# Fitting a helical minibinder to a glycogen-binding domain

The binder covers a patch of strands and loops on a bacterial AMP-activated protein kinase glycogen-binding domain-containing protein. This surface offers a tryptophan and neighboring leucines for nonpolar packing, bordered by hydroxyl groups, charged side chains and exposed backbone.

Target sequence, possibly one domain of the protein: MATHNAGKKKVVFSCKANPGDEVFIAGSFNDWEPAAIPLVDEKGDGNFQKTLFLPKGRHEYKFVINGVWSLDTSCPEWTSNGMGSLNSVIDVQ

Starting binder, 87 residues: SRRRRIIEFLEKKLEMAKNGGPNAQEDYDDILVLKRHMTADEQEKAEELMEAIEEYKKVESISEEAREEAKEEIIEKYEELLEVLNQ

Folding the sequences together gives this model.
Amino acid sequence: MATHNAGKKKVVFSCKANPGDEVFIAGSFNDWEPAAIPLVDEKGDGNFQKTLFLPKGRHEYKFVINGVWSLDTSCPEWTSNGMGSLNSVIDVQ
Amino acid sequence: SRRRRIIEFLEKKLEMAKNGGPNAQEDYDDILVLKRHMTADEQEKAEELMEAIEEYKKVESISEEAREEAKEEIIEKYEELLEVLNQ
């Protein structure tokens, strides 16, 4: 039985930044650890990507670009984070 | 409602700007995302707010006087945006 991915769905995250930047994703799914999940700019053109397998349901996240927390401005859903800013929201089906 | 959530969020941001000052990059991105849900007239006010935030970012480390003037502009633009949102 494959317990790591049971009930999880494939989600691809994309972040536009500068080539050479250090880009991570943090969210409810990794306890908001700012440097645990890196995105990769495979083509060197500033398009950073990461595939995660997430449980169905609602997840909140942000990007961390060169140590700076950044909203995913391409994500259509958001919520207030209680600290005076927004988090991006996905609802995994 | 989404409109009510936007108004409440912006009211909180206005209070934060008055009491401790704006967080320019986060505030800019937050307004950019929220602007997508606004009417054309409301978007014009949101863009004026975003311009004020960018000016604050440029001057905030140059002098205390310039920073405070830019902060007052941000406060004014929040108030103008909230006024049209509440019509």
């Amino acid at each position: 039985m494959a317990t790591h991915n049971a009930g999880k769905k494939k989600v691809v995250f994309s972040c536009k930044a500068n080539p050479g930047d250090e880009v991570f994703i943090a969210g409810s799914f990794n306890d908001w650890e700012p440097a645990a999940i890196p995105l990769v700019d495979e083509k060197g053109d500033g398009n950073f990507q990461k595939t995660l397998f997430l449980p169905k349901g609602r997840h909140e996240y942000k990007f961390v670009i060169n140590g700076v927390w950044s909203l995913d401005t391409s994500c259509p859903e958001w919520t207030s984070n209680g600290m005076g800013s927004l988090n991006s929201v996905i609802d995994v089906q | 409602s989404r409109r009510r959530r936007i108004i409440e969020f912006l009211e909180k941001k206005l209070e934060m700007a008055k009491n401790g000052g704006p967080n320019a990059q986060e505030d800019y991105d937050d307004i950019l995302v929220l602007k997508r849900h606004m009417t054309a007239d409301e978007q014009e006010k949101a863009e004026e707010l975003m311009e004020a935030i960018e000016e604050y970012k440029k001057v905030e480390s140059i002098s205390e006087e310039a920073r405070e003037e830019a902060k007052e502009e941000i406060i004014e633009k929040y108030e103008e945006l909230l006024e049209v949102l509440n019509q």

The binder's first helix runs past target Trp78 and the loop around target Gly84. Its second helix covers target Leu71, Thr73, Trp78, Ser85 and Leu86. All structures and binding effects here are computed predictions, and experiments might show something different. Each variant is compared with the working design, the best found up to that point.

## The face of the second helix

Variant 1 is p.Asp29Thr + p.Leu34Arg + p.Arg36Ser. In the starting binder, Asp29 rests against target Thr73, Arg36 hydrogen-bonds to that residue's backbone, and Leu34 lies against target Trp78 and Leu86. The variant is far inferior by the score, and no reliable bound arrangement emerges. Placing a charge in a nonpolar contact is a plausible cause, although the substitutions cannot be separated.

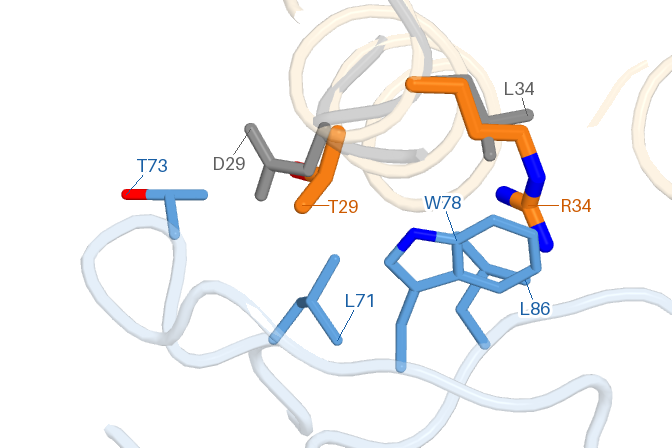
Binder p.Leu34Arg + p.Asp29Thr overlaid on the earlier pose, with old side chains gray, new ones orange, and target Leu71, Thr73, Trp78 and Leu86 blue. In every panel, a dashed line is a polar contact in that particular model; a bond that most other predictions lack is treated as absent in the text.

Variant 2, p.Asp29Ser + p.Leu34Asn + p.Arg36Ala, alters the same contacts with target Thr73, Trp78 and Leu86. By the score it is far inferior, and its placement is uncertain. Asparagine is neutral, so loss of the binder's leucine may explain both results better than added charge does. Both variants also remove binder Asp29 and Arg36, however.

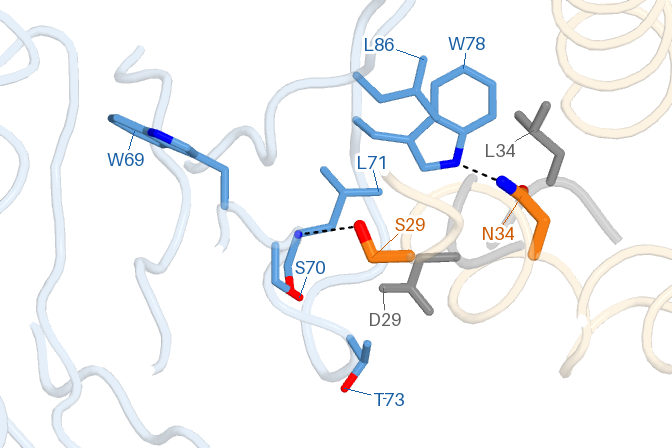
Binder p.Asp29Ser + p.Leu34Asn near target Thr73, Trp78 and Leu86.

Variant 3, p.Val33Met, lengthens a side chain nestled among target Leu71, Thr73 and Trp78. It is inferior by the score. Methionine keeps those partners and reaches target Leu86, but binder Asp29 loses contact with target Thr73. The extra bulk probably disturbs the neighboring fit.

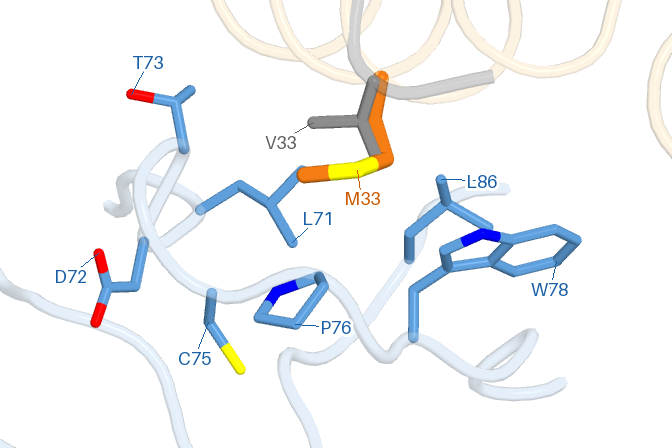
Binder p.Val33Met among target Leu71, Thr73, Trp78 and Leu86.

Variant 4 is p.Glu26Lys + p.Asp29Gly + p.Arg36Asp. Binder Glu26 touches target Ser85, while the other two residues meet target Thr73. The result is far inferior by the score, with no dependable pose. Two charge reversals and a helix-weakening glycine could each contribute. The starting binder remains the working design.

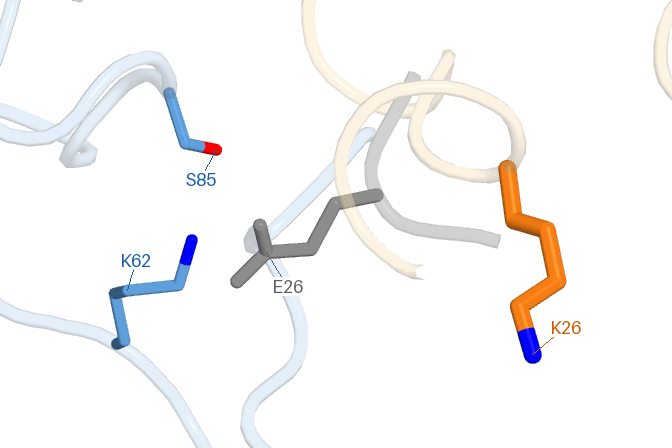
Binder p.Glu26Lys overlaid on the earlier pose beside target Lys62 and Ser85.

## Around the target's tryptophan and adjoining loop

Variant 5, p.Arg5Glu, reverses the charge of a first-helix residue that has no persistent target contact. It is superior by the score and becomes the working design. The glutamate only grazes target Trp78, but binder Arg2 gains a salt bridge to target Glu77. Reducing the positive charge in this arginine-rich stretch may help that arginine settle into place.

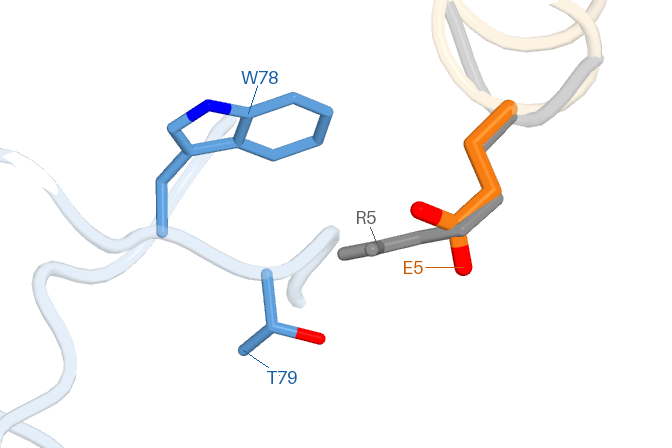
Binder p.Arg5Glu near target Trp78 and Thr79.

Variant 6, p.His37Leu, replaces a histidine that both packs against and hydrogen-bonds to target Trp78. The substitution proves inferior by the score. Leucine preserves the packing, but its side chain cannot form the hydrogen bond, which suggests that the polar interaction matters.

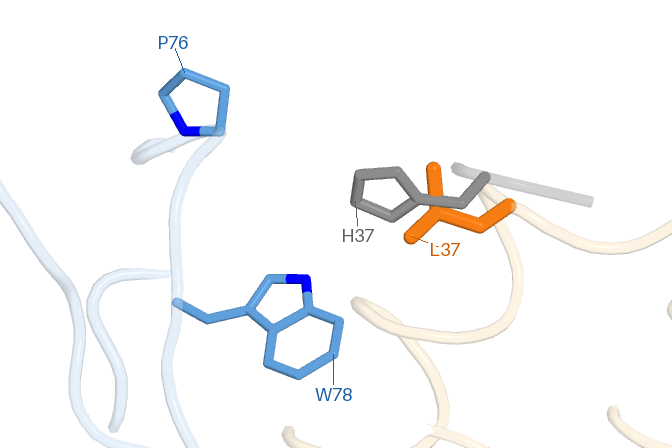
Binder p.His37Leu beside target Pro76 and Trp78.

Variant 7 is p.Phe9Val + p.Met16Leu + p.Lys35Ala. Binder Phe9 spans target Gly84, Ser85 and Leu86, binder Met16 touches target Gly84, and binder Lys35 has no steady partner on the target. This variant is superior by the score, and all three substitutions enter the working design. The valine retains target Leu86, and the leucine brushes target Met83 and Gly84. Binder Lys12 now reaches target Met83, and binder Asp29 hydrogen-bonds to target Ser70. Less bulk may let the helices seat better, but no single substitution can be credited.

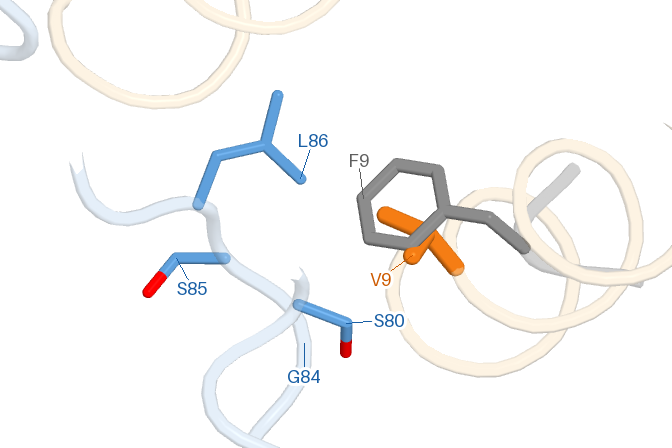
Binder p.Phe9Val near target Ser80, Gly84, Ser85 and Leu86.

Variant 8, p.Ile6Met + p.Arg36Thr + p.His37Phe, changes two residues that contact target Trp78 and the arginine bonded to the backbone of target Thr73. It is inferior by the score. The hydrogen bonds from binder positions 36 and 37 disappear, although phenylalanine still meets the tryptophan. The methionine scarcely reaches that ring, and binder Val33 loses it. Binder Val9 gains target Ser80, while binder Lys12 loses target Met83. A looser fit around the tryptophan is the likely cost.

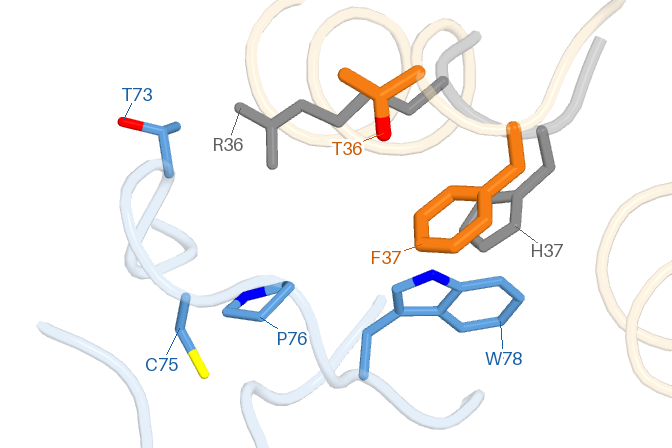
Binder p.His37Phe + p.Arg36Thr near target Thr73, Pro76 and Trp78.

## The binder's periphery

Variant 9, p.Arg4Glu, changes a first-helix arginine with no lasting target contact. It is about level by the score and is not kept. The glutamate also finds no partner, suggesting that the gain at binder position 5 depends on location as well as charge.

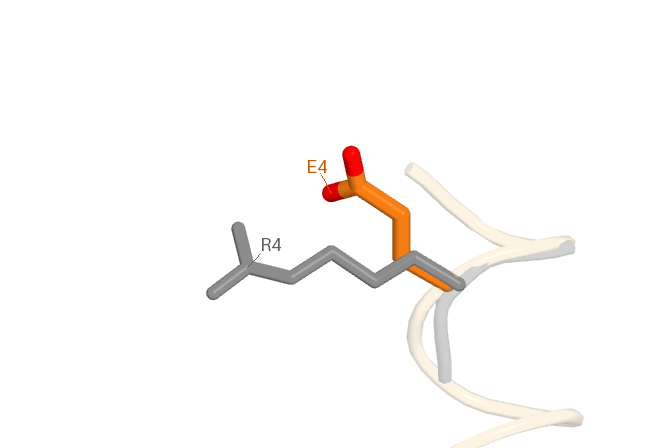
Binder p.Arg4Glu, with no target residue close enough to draw.

Variant 10, p.Gly21Asn, adds a side chain at a loop position that does not engage the target. The two designs are comparable by the score. Asparagine likewise stays clear of the target, which probably explains the tolerance.

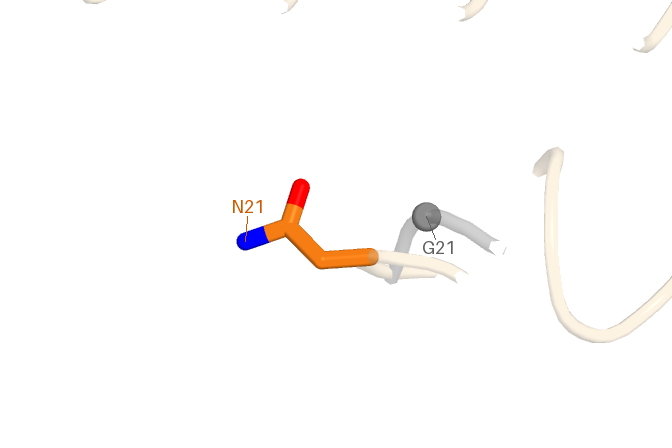
Binder p.Gly21Asn, with no target residue nearby.

Variant 11, p.Pro22Val, replaces the adjacent loop residue, also without a steady target contact. The score is essentially unchanged. Valine gains no partner, and binder Lys12 loses target Met83, apparently a dispensable contact. Neither loop substitution is carried forward.

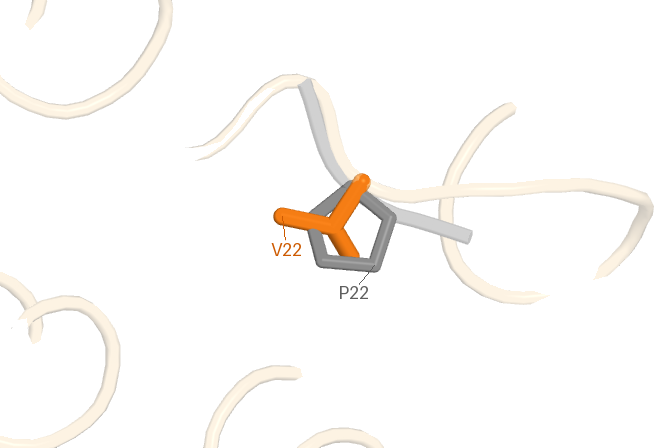
Binder p.Pro22Val, with no target residue in drawing range.

## The acidic patch and its neighbors

Variant 12, p.Glu26Ser, shortens a residue that, in the working design, forms a salt bridge with target Lys62 and touches target Ser85. It is roughly equal by the score and is not adopted. The new serine hydrogen-bonds to target Ser85, perhaps offsetting the lost bridge.

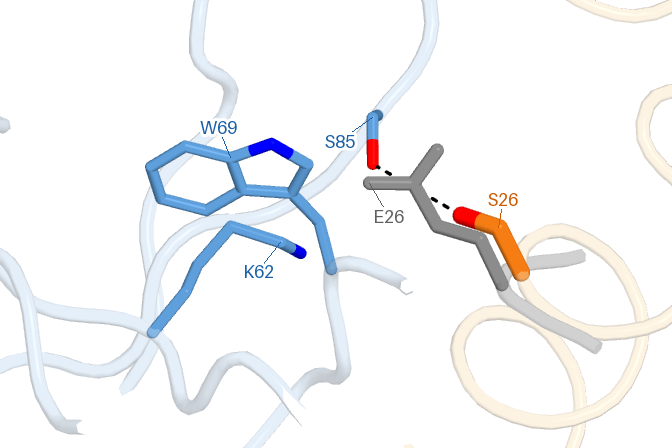
Binder p.Glu26Ser near target Lys62, Trp69 and Ser85.

Variant 13 is p.Glu5Lys + p.Glu26Asn + p.Asp30Ile. Binder Glu5 by now lies against target Trp78 and hydrogen-bonds to the backbone of target Ser80. Binder Glu26 pairs with target Lys62, and binder Asp30 touches target Leu86 and bonds to its backbone. By the score, the combination is inferior. Those polar interactions vanish, and the lysine only skims the tryptophan. Asparagine bonds to target Ser85, and isoleucine contacts target Ser85 and Leu86. Binder Lys12 also loses its loop contacts, and binder Asp29 its bond to target Ser70. The new contacts seem a poor exchange for the backbone hydrogen bonds.

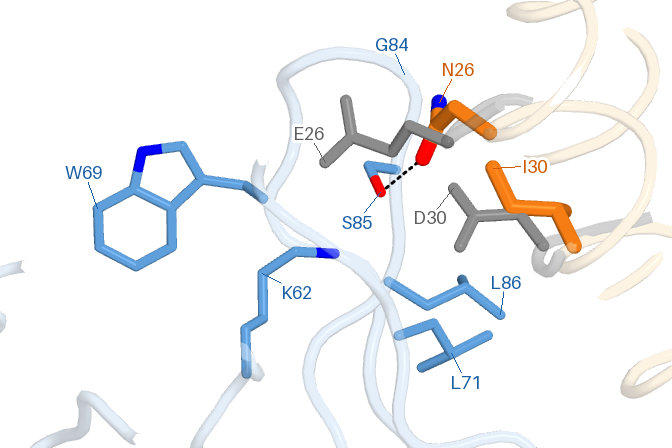
Binder p.Asp30Ile + p.Glu26Asn near target Lys62, Ser85 and Leu86.

Variant 14 is p.Asp29Arg + p.Thr39Ser + p.Glu65Lys. Of these binder residues, only Asp29 steadily engages the target, at Ser70 and Thr73. The variant is about even by the score, so the working design stands. Arginine keeps the hydrogen bond to target Ser70 and packs there instead of on target Thr73. Binder Gln25 and Glu26 gain contacts with target Val68 and Trp69, respectively. A negative charge at binder position 29 thus appears unnecessary.

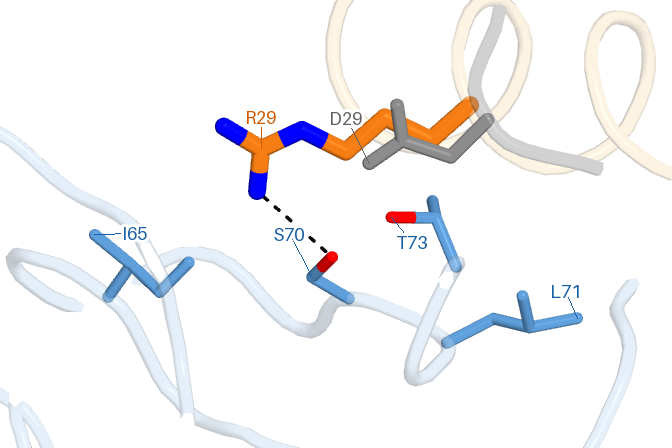
Binder p.Asp29Arg near target Ile65, Ser70, Leu71 and Thr73.

Variant 15, p.Glu26Lys + p.Asp29Met + p.Asp30Arg, replaces the acidic partners of target Lys62, Ser70 and Leu86. It is far inferior by the score and cannot be placed with confidence. The lysine may repel target Lys62, and arginine cannot accept a backbone hydrogen bond as aspartate can.

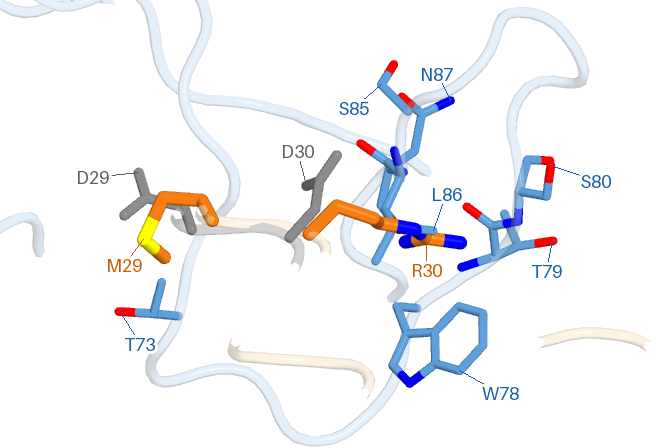
Binder p.Asp30Arg + p.Asp29Met overlaid on the earlier pose near target Thr73, Trp78, Ser85 and Leu86.

## Across both contact helices

Variant 16 is p.Val9Ile + p.Lys13Pro + p.Glu26Leu. Binder Val9 touches target Leu86, binder Lys13 bonds to the backbone of target Gly84, and binder Glu26 pairs with target Lys62. The outcome is far inferior by the score. Isoleucine adds contacts with target Trp78 and Ser80, but proline leaves the target, leucine keeps only target Ser85, and binder Lys12 loses target Met83 and Gly84. Proline may distort the first helix where it holds this loop.

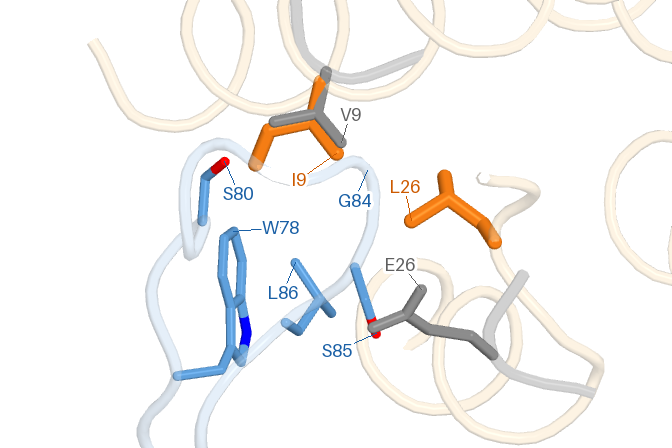
Binder p.Glu26Leu + p.Val9Ile near target Trp78, Ser80, Ser85 and Leu86, with the old binder overlaid on the new pose.

Variant 17 is p.Arg2Glu + p.Glu26Gln + p.Leu34Asn. The original residues supply salt bridges to target Glu77 and Lys62 and packing against target Trp78 and Leu86. By the score it is far inferior, with no trustworthy pose. Repulsion from target Glu77 and loss of the nonpolar leucine are both plausible causes.

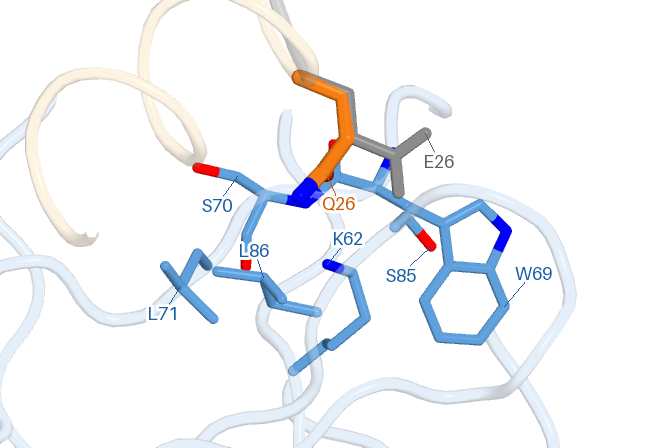
Binder p.Glu26Gln overlaid on the earlier pose near target Lys62, Trp69, Ser85 and Leu86.

## The assembled interface

The best design is variant 7, which carries p.Arg5Glu + p.Phe9Val + p.Met16Leu + p.Lys35Ala. It is far superior to the starting binder by the score, and its interface is predicted with confidence.

Final sequence: SRRREIIEVLEKKLELAKNGGPNAQEDYDDILVLARHMTADEQEKAEELMEAIEEYKKVESISEEAREEAKEEIIEKYEELLEVLNQ

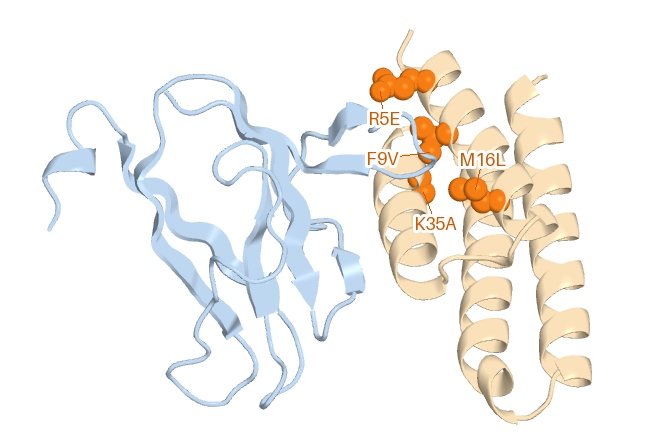
The final complex, with the target pale blue, the binder pale orange and the side chains that differ from the start as orange spheres.

The predictions favor a nonpolar center, with binder Ile6, Val9, Val33 and Leu34 covering target Leu71, Trp78 and Leu86. Compact valine is preferred to methionine at binder position 33. Around this center they favor hydrogen-bonding side chains: binder His37 for target Trp78, and binder Glu5, Lys13, Asp30 and Arg36 for the target backbone. Binder Arg2 complements target Glu77. Of these positions, only 5, 33 and 37 are tested individually.

Binder positions 26 and 29 appear more adaptable, accepting serine and arginine, respectively, each still making a hydrogen bond. The predictions disfavor variants that put a polar residue at binder position 34, lysine at 26 or proline in the first helix, or that give up the hydrogen bonds at binder positions 30, 36 and 37.